Mutations in a minibinder against a Burkholderiales thioredoxin domain-containing protein

The target was a thioredoxin domain-containing protein from Burkholderiales.

Target sequence: MPHMQSLTLDSTTRDAVAAAVHGDGWTVACLCAAWCGTCATYRATFDELALRHPDKQFVWIDIEDQADLVGDLDVDNFPTLLLQRGDTVAFFGTMVPDGGVADRLIQAQAEQGDDELARLAQSSAERRDWQEECNLRVLLGAPD

Starting binder sequence: PSEERIEELIEEAAQELADYMEEQGVPEEQKEYLYGIFLNLVEAFADVFGDDEEELQELLQRLVDSAKQAAQ

The two are predicted to dock like this:
Amino acid sequence: MPHMQSLTLDSTTRDAVAAAVHGDGWTVACLCAAWCGTCATYRATFDELALRHPDKQFVWIDIEDQADLVGDLDVDNFPTLLLQRGDTVAFFGTMVPDGGVADRLIQAQAEQGDDELARLAQSSAERRDWQEECNLRVLLGAPD
Amino acid sequence: PSEERIEELIEEAAQELADYMEEQGVPEEQKEYLYGIFLNLVEAFADVFGDDEEELQELLQRLVDSAKQAAQ
Repeated sequence: MPHMQSLTLDSTTRDAVAAAVHGDGWTVACLCAAWCGTCATYRATFDELALRHPDKQFVWIDIEDQADLVGDLDVDNFPTLLLQRGDTVAFFGTMVPDGGVADRLIQAQAEQGDDELARLAQSSAERRDWQEECNLRVLLGAPD
Repeated sequence: PSEERIEELIEEAAQELADYMEEQGVPEEQKEYLYGIFLNLVEAFADVFGDDEEELQELLQRLVDSAKQAAQ
């Protein structure tokens, strides 16, 4: 089913987000904090990106407000983008607030086959750490 | 493009950003922040764009321009 809008992660949407990330499609999460002015400006761009990628689930996560759901993520700066397909975290890093850059990054990762994604996920210590520390399947647990 | 050519393009883009930030007097902490973002994103792009030099150059320029705008 196409994802018509981004989801904001909270206790009422948690099961939907968990179901999406346990599915076979892409999840695109933006990690933010309510006090971040750049994040507030970026939200509209993020929602527009979601409309261009209806096959992917976009999720907005305030990691301070939702610490009970996602725990203590090691995020140095906001906004931070997280791209995940299945058990593979393909990207985790701070983003410039530019929709074109994000759009191309999403396209580039989505064009990779599962074998290449798995290879890249193991290609450095940093990327291996993402699989354990930033993996939404692990952080959220199974859907109910 | 070869890996050497890709690295050359990345170094040229990095130098353009560094020169701009120096010319604008960007504080050192902000320079480190923006340069770190640039490098992380460039690494992700270079891993997936190895066969299209023109697209890589265009994307690197877009990334540099975005970082310059954030420095203002």

The structures and binding effects described here, however plausible, were computed rather than measured.

The first trial changed F to W at position 45, in the binder's second helix, and the predicted interaction with the target was preserved. Both rings lay against target V101, R104 and L105, suggesting that this patch could accommodate either aromatic side chain. With nothing gained, F45 was retained.

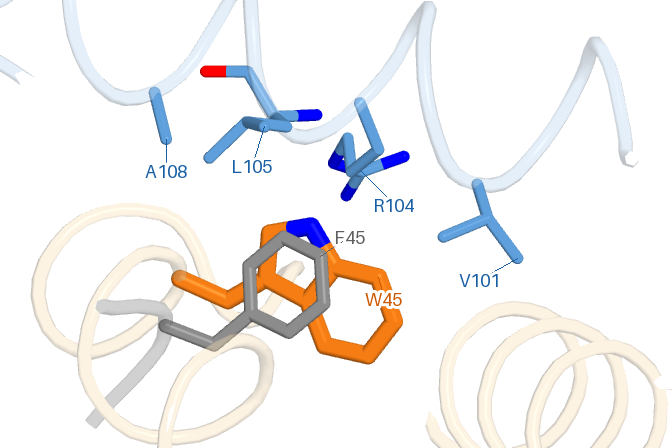
F to W at position 45, with the old side chain in gray, the new one in orange, and target V101, R104, L105 and A108 in blue. The close-ups each come from a single predicted structure, whose polar contacts are dashed; the text counts only contacts that most of the models share.

For F to S at position 45, the finding was that predicted binding deteriorated. The variant could not be placed reliably on the target, possibly because a small polar serine could not cover the surface that the ring had occupied. F45 again stayed.

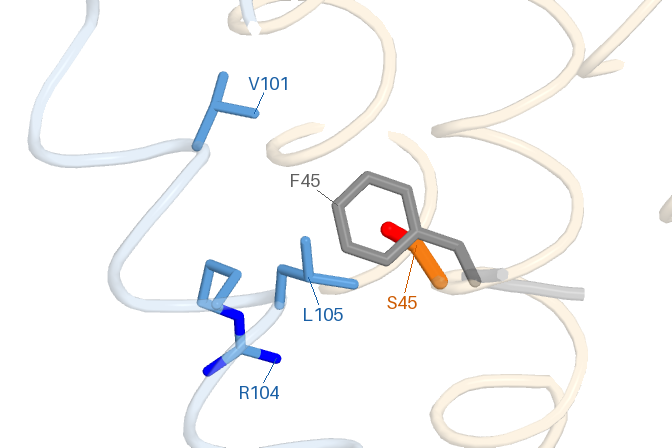
F to S at position 45, with target V101, R104 and L105.

The third trial combined Y to M at position 33, in the second helix, with L to M at position 59, in the third. Compared with the best design so far, predicted binding was far better. Y33 had rested on target N77 and T94, whereas M33 only grazed N77, and M59 lay against target R104 as leucine had. Binder L41 also gained contact with target V96. Flexible methionines may have eased the fit, but neither could be credited alone. Both were carried forward.

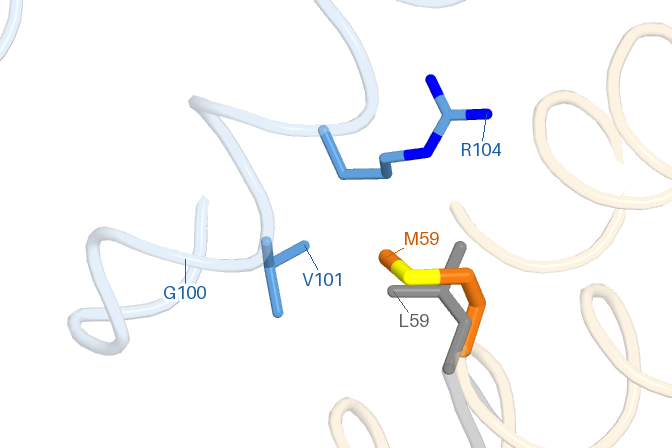
L to M at position 59, with target G100, V101 and R104.

The predicted outcome for N to Y at position 40, in the second helix, was a large loss against the best design so far. N40 had only brushed target F91, and with tyrosine no dependable bound arrangement emerged. There may have been too little room for a ring, and the mutation was dropped.

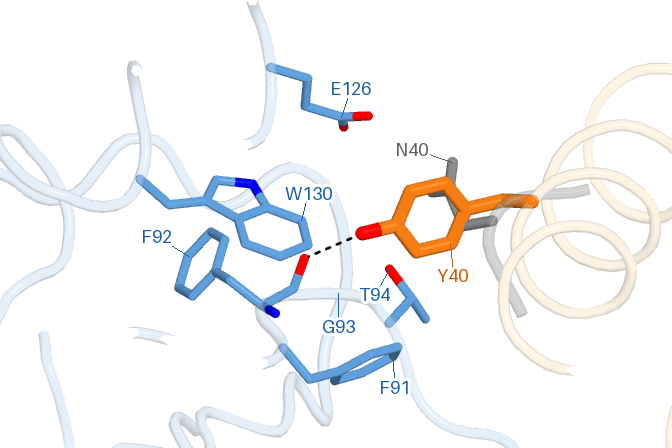
N to Y at position 40, with target F91, F92, G93, T94, E126 and W130.

Relative to the best design so far, I to E at position 37 together with F to L at position 45 made a far poorer predicted binder. In the second helix, E37 kept isoleucine's contact with target T94 and added a hydrogen bond to target N77, while L45 lost the ring's hold on target V101. Lost hydrophobic packing was a plausible cause, although the mutations were not separated. Neither was kept.

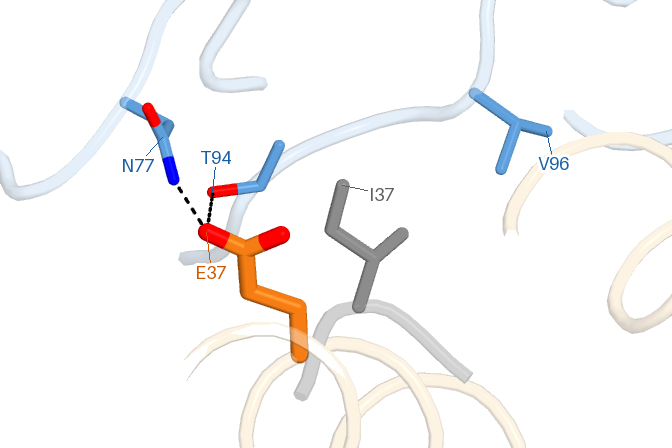
I to E at position 37, with target N77, T94 and V96.

In the variant with E to Q at position 43, in the second helix, the modelled interaction was strengthened. E43 had placed a negative charge near target E126, while the neutral, similarly sized Q43 made slight contact with target R127. Binder F45 also regained contact with target R104. Relief of charge repulsion was the likely explanation, and Q43 was adopted.

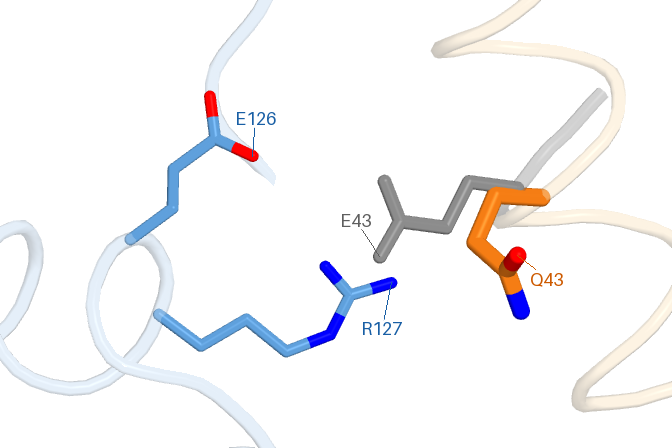
E to Q at position 43, with target E126 and R127.

The result of E to D at position 55, in the third helix, was that predicted binding deteriorated. Both acids lay against target R104 and formed a salt bridge with it, so the contacts did not explain why the shorter one fared worse. E55 remained.

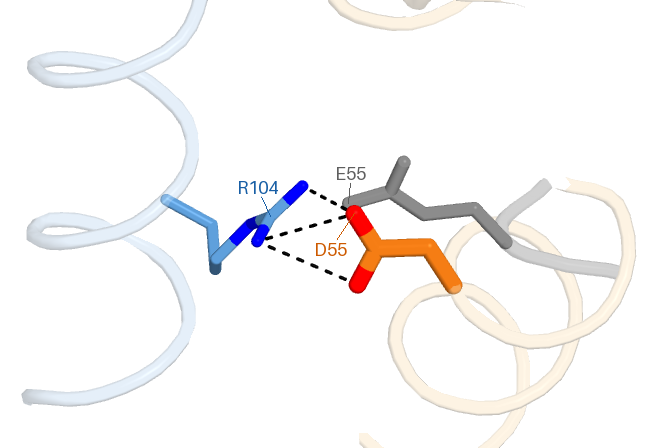
E to D at position 55, with target R104.

The eighth trial paired E to Y at position 55 with R to N at position 62, also in the third helix. Set against the best design so far, computed binding was far worse. Y55 made no lasting target contact, and N62 only skimmed target V101 and R104. The salt bridges to target R104 and D98 both disappeared, which probably contributed, though the share of each was unknown. The pair was discarded.

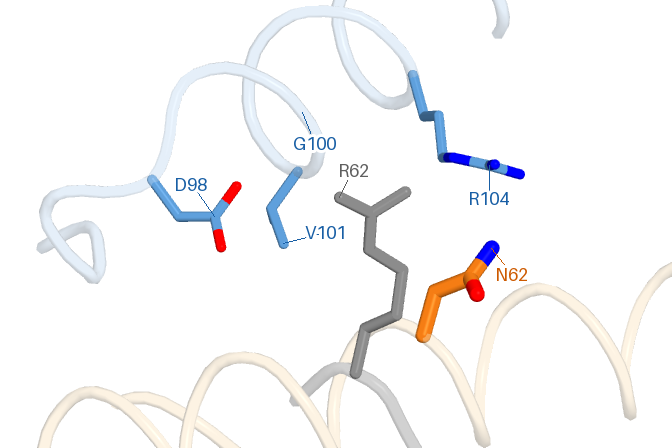
R to N at position 62, with target D98, G100, V101 and R104.

For L to V at position 63, in the third helix, the predicted outcome was a gain over the best design so far. Valine kept leucine's contact with target V101. Elsewhere, binder L41 reached V101, and binder N40 and S66 formed hydrogen bonds to the target backbone at F92 and D98, respectively. The smaller side chain may have let the helices settle closer, and V63 was carried forward.

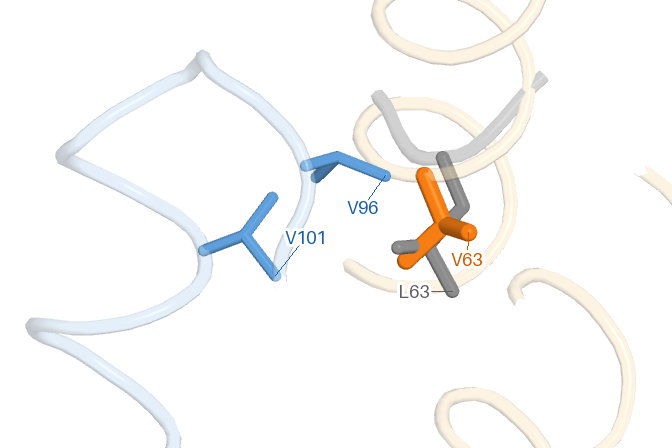
L to V at position 63, with target V96 and V101.

Relative to the best design so far, F to L at position 49, in the second helix, made a better predicted binder. The ring had pressed against target R104 and A108, which leucine touched only lightly, and binder E55 gained packing against R104. Less bulk here may have helped that arginine sit against its acidic partner. L49 was kept.

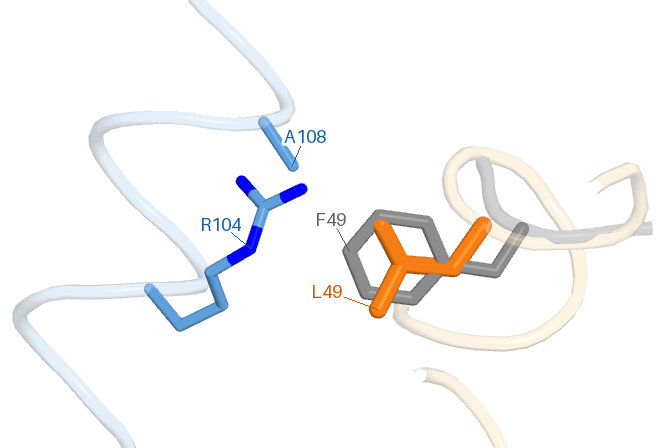
F to L at position 49, with target R104 and A108.

In the variant with L to K at position 49, the predicted interaction was greatly weakened. Lysine found no stable partner on the target. Although binder D51 gained a salt bridge to target R104, binder M59 lost contact with target V101 and binder S66 lost its bond to the target D98 backbone. A positive charge near R104 may have shifted the interface, and leucine was retained.

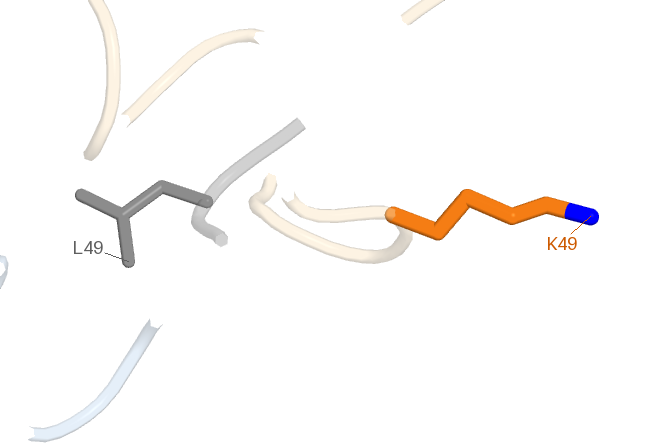
L to K at position 49, with the earlier binder superimposed on the new arrangement and no target residue near enough to draw.

When A to L at position 44, in the second helix, was combined with R to H at position 62, predicted binding deteriorated sharply. A44 had touched target F91, and L44 also reached target L105 and Q109. H62 made a hydrogen bond to target D98 in place of the salt bridge, and binder N40 lost its bond to the target F92 backbone. Leucine may have wedged the surfaces apart, or the lost charge pair may have mattered more. Neither mutation was kept.

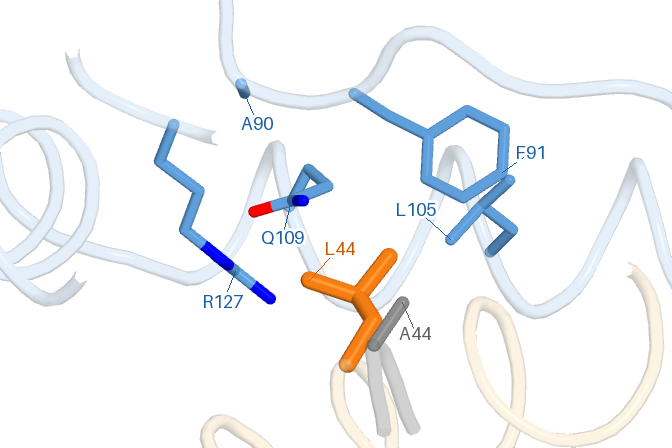
A to L at position 44, with target A90, F91, L105, Q109 and R127.

The thirteenth trial compared I to N at position 37 with the best design so far, and predicted binding was equivalent. Asparagine maintained the packing against target T94 and added hydrogen bonds to target N77 and T94. These may only have repaid the cost of removing a polar group from water. I37 stayed.

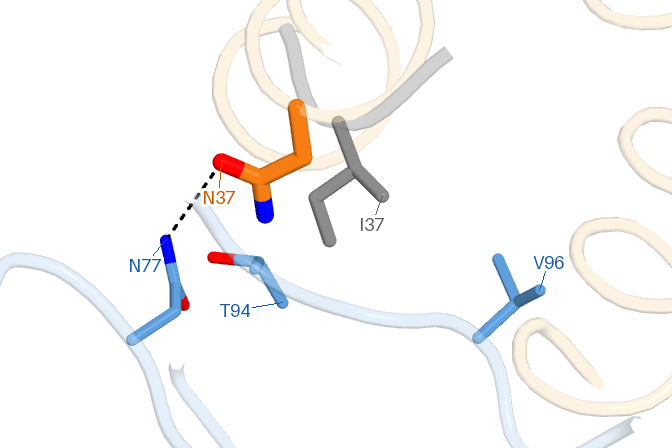
I to N at position 37, with target N77, T94 and V96.

The predicted outcome for M to R at position 33 was neither a gain nor a loss against the best design so far. Both long, flexible side chains rested on target N77, and the added charge formed no salt bridge. M33 was left in place.

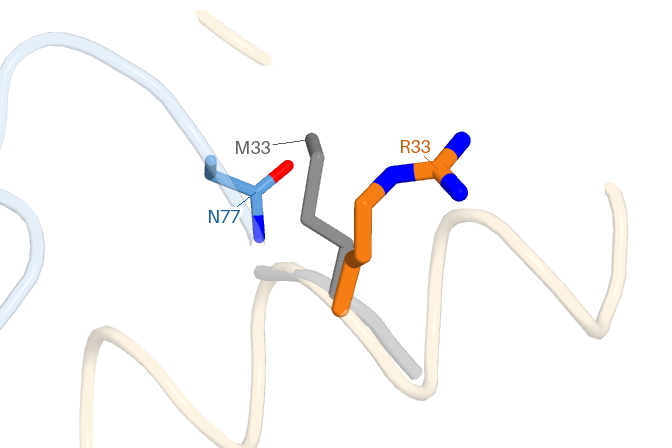
M to R at position 33, with target N77.

Relative to the best design so far, which now carried V63 and L49, E to D at position 55 made an equivalent predicted binder. Aspartate kept the salt bridge to target R104 but lost the packing, while binder L49 settled against target R104 and A108. This compensation might explain why a mutation that had been costly earlier was now tolerated. E55 was retained.

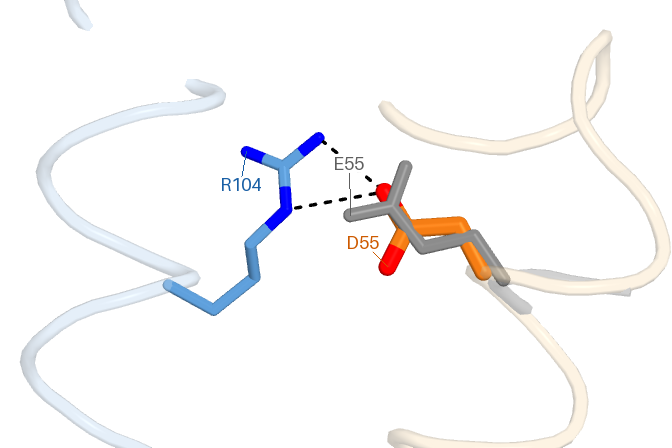
E to D at position 55, with target R104.

In the variant with V to A at position 42 and A to M at position 70, the modelled interaction was strengthened. Position 42, in the second helix, had no persistent target contact with either residue. In the third helix, M70 reached target V96 and P97, where alanine had made no steady contact. This added hydrophobic packing was a plausible cause, but a contribution from A42 could not be excluded. Both were carried forward.

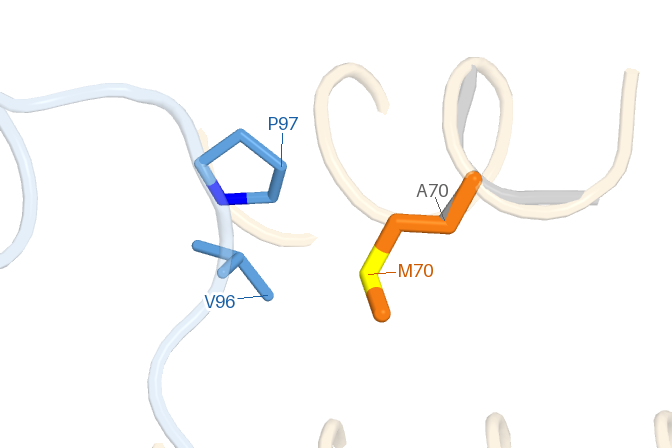
A to M at position 70, with target V96 and P97.

For F to R at position 45, the finding was that predicted binding deteriorated greatly. The ring had covered target V101, R104 and L105, whereas the arginine variant yielded no trustworthy model of the complex. A positive charge was probably ill suited to a hydrophobic patch bordered by R104, and F45 was kept.

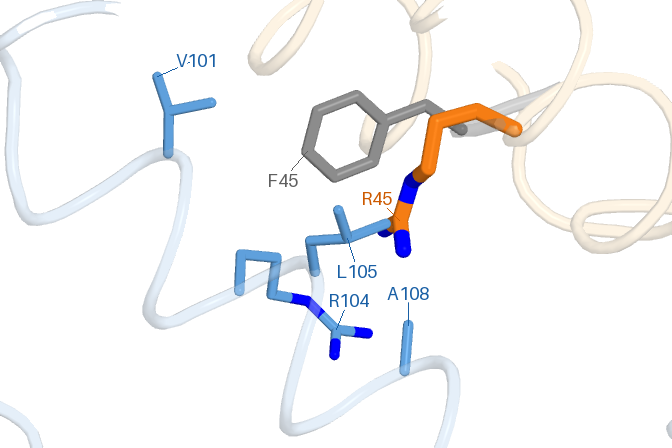
F to R at position 45, with the variant superimposed on the earlier design's arrangement beside target V101, R104, L105 and A108.

The best design overall came from the sixteenth trial and was predicted to bind far better than the start, with a confidently modelled interface. It differed from the start in carrying M33, A42, Q43, L49, M59, V63 and M70.

Final binder sequence: PSEERIEELIEEAAQELADYMEEQGVPEEQKEMLYGIFLNLAQAFADVLGDDEEELQEMLQRVVDSAKQMAQ

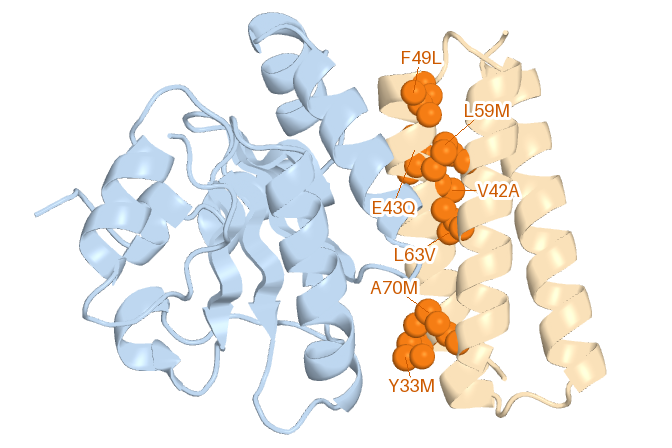
The whole final complex, with the target in pale blue, the binder in pale orange and the side chains that differ from the start as orange spheres.

Taken together, the predictions favored a hydrophobic face across the binder's second and third helices. It called for an aromatic residue at position 45 against target V101, R104 and L105, and included L41 on target F91, M95 and V96, a small A44 on F91, and M59 and V63 on V101. M70 extended the face to target P97. Around it, binder D47, E55 and R62 paired with the opposite charges of target R127, R104 and D98, while binder N40 and S66 bonded to the target backbone. Positions 33 and 37 allowed some freedom, accepting arginine and asparagine, respectively.

The predictions also favored moderate size, with leucine over phenylalanine at position 49 and valine over leucine at 63, and neutral glutamine over glutamate at 43, near target E126. They argued against serine at 45, a positive charge at 45 or 49, and a bulky ring at 40. On the less certain evidence of paired mutations, they also discouraged enlarging position 44 or giving up the salt bridges at 55 and 62.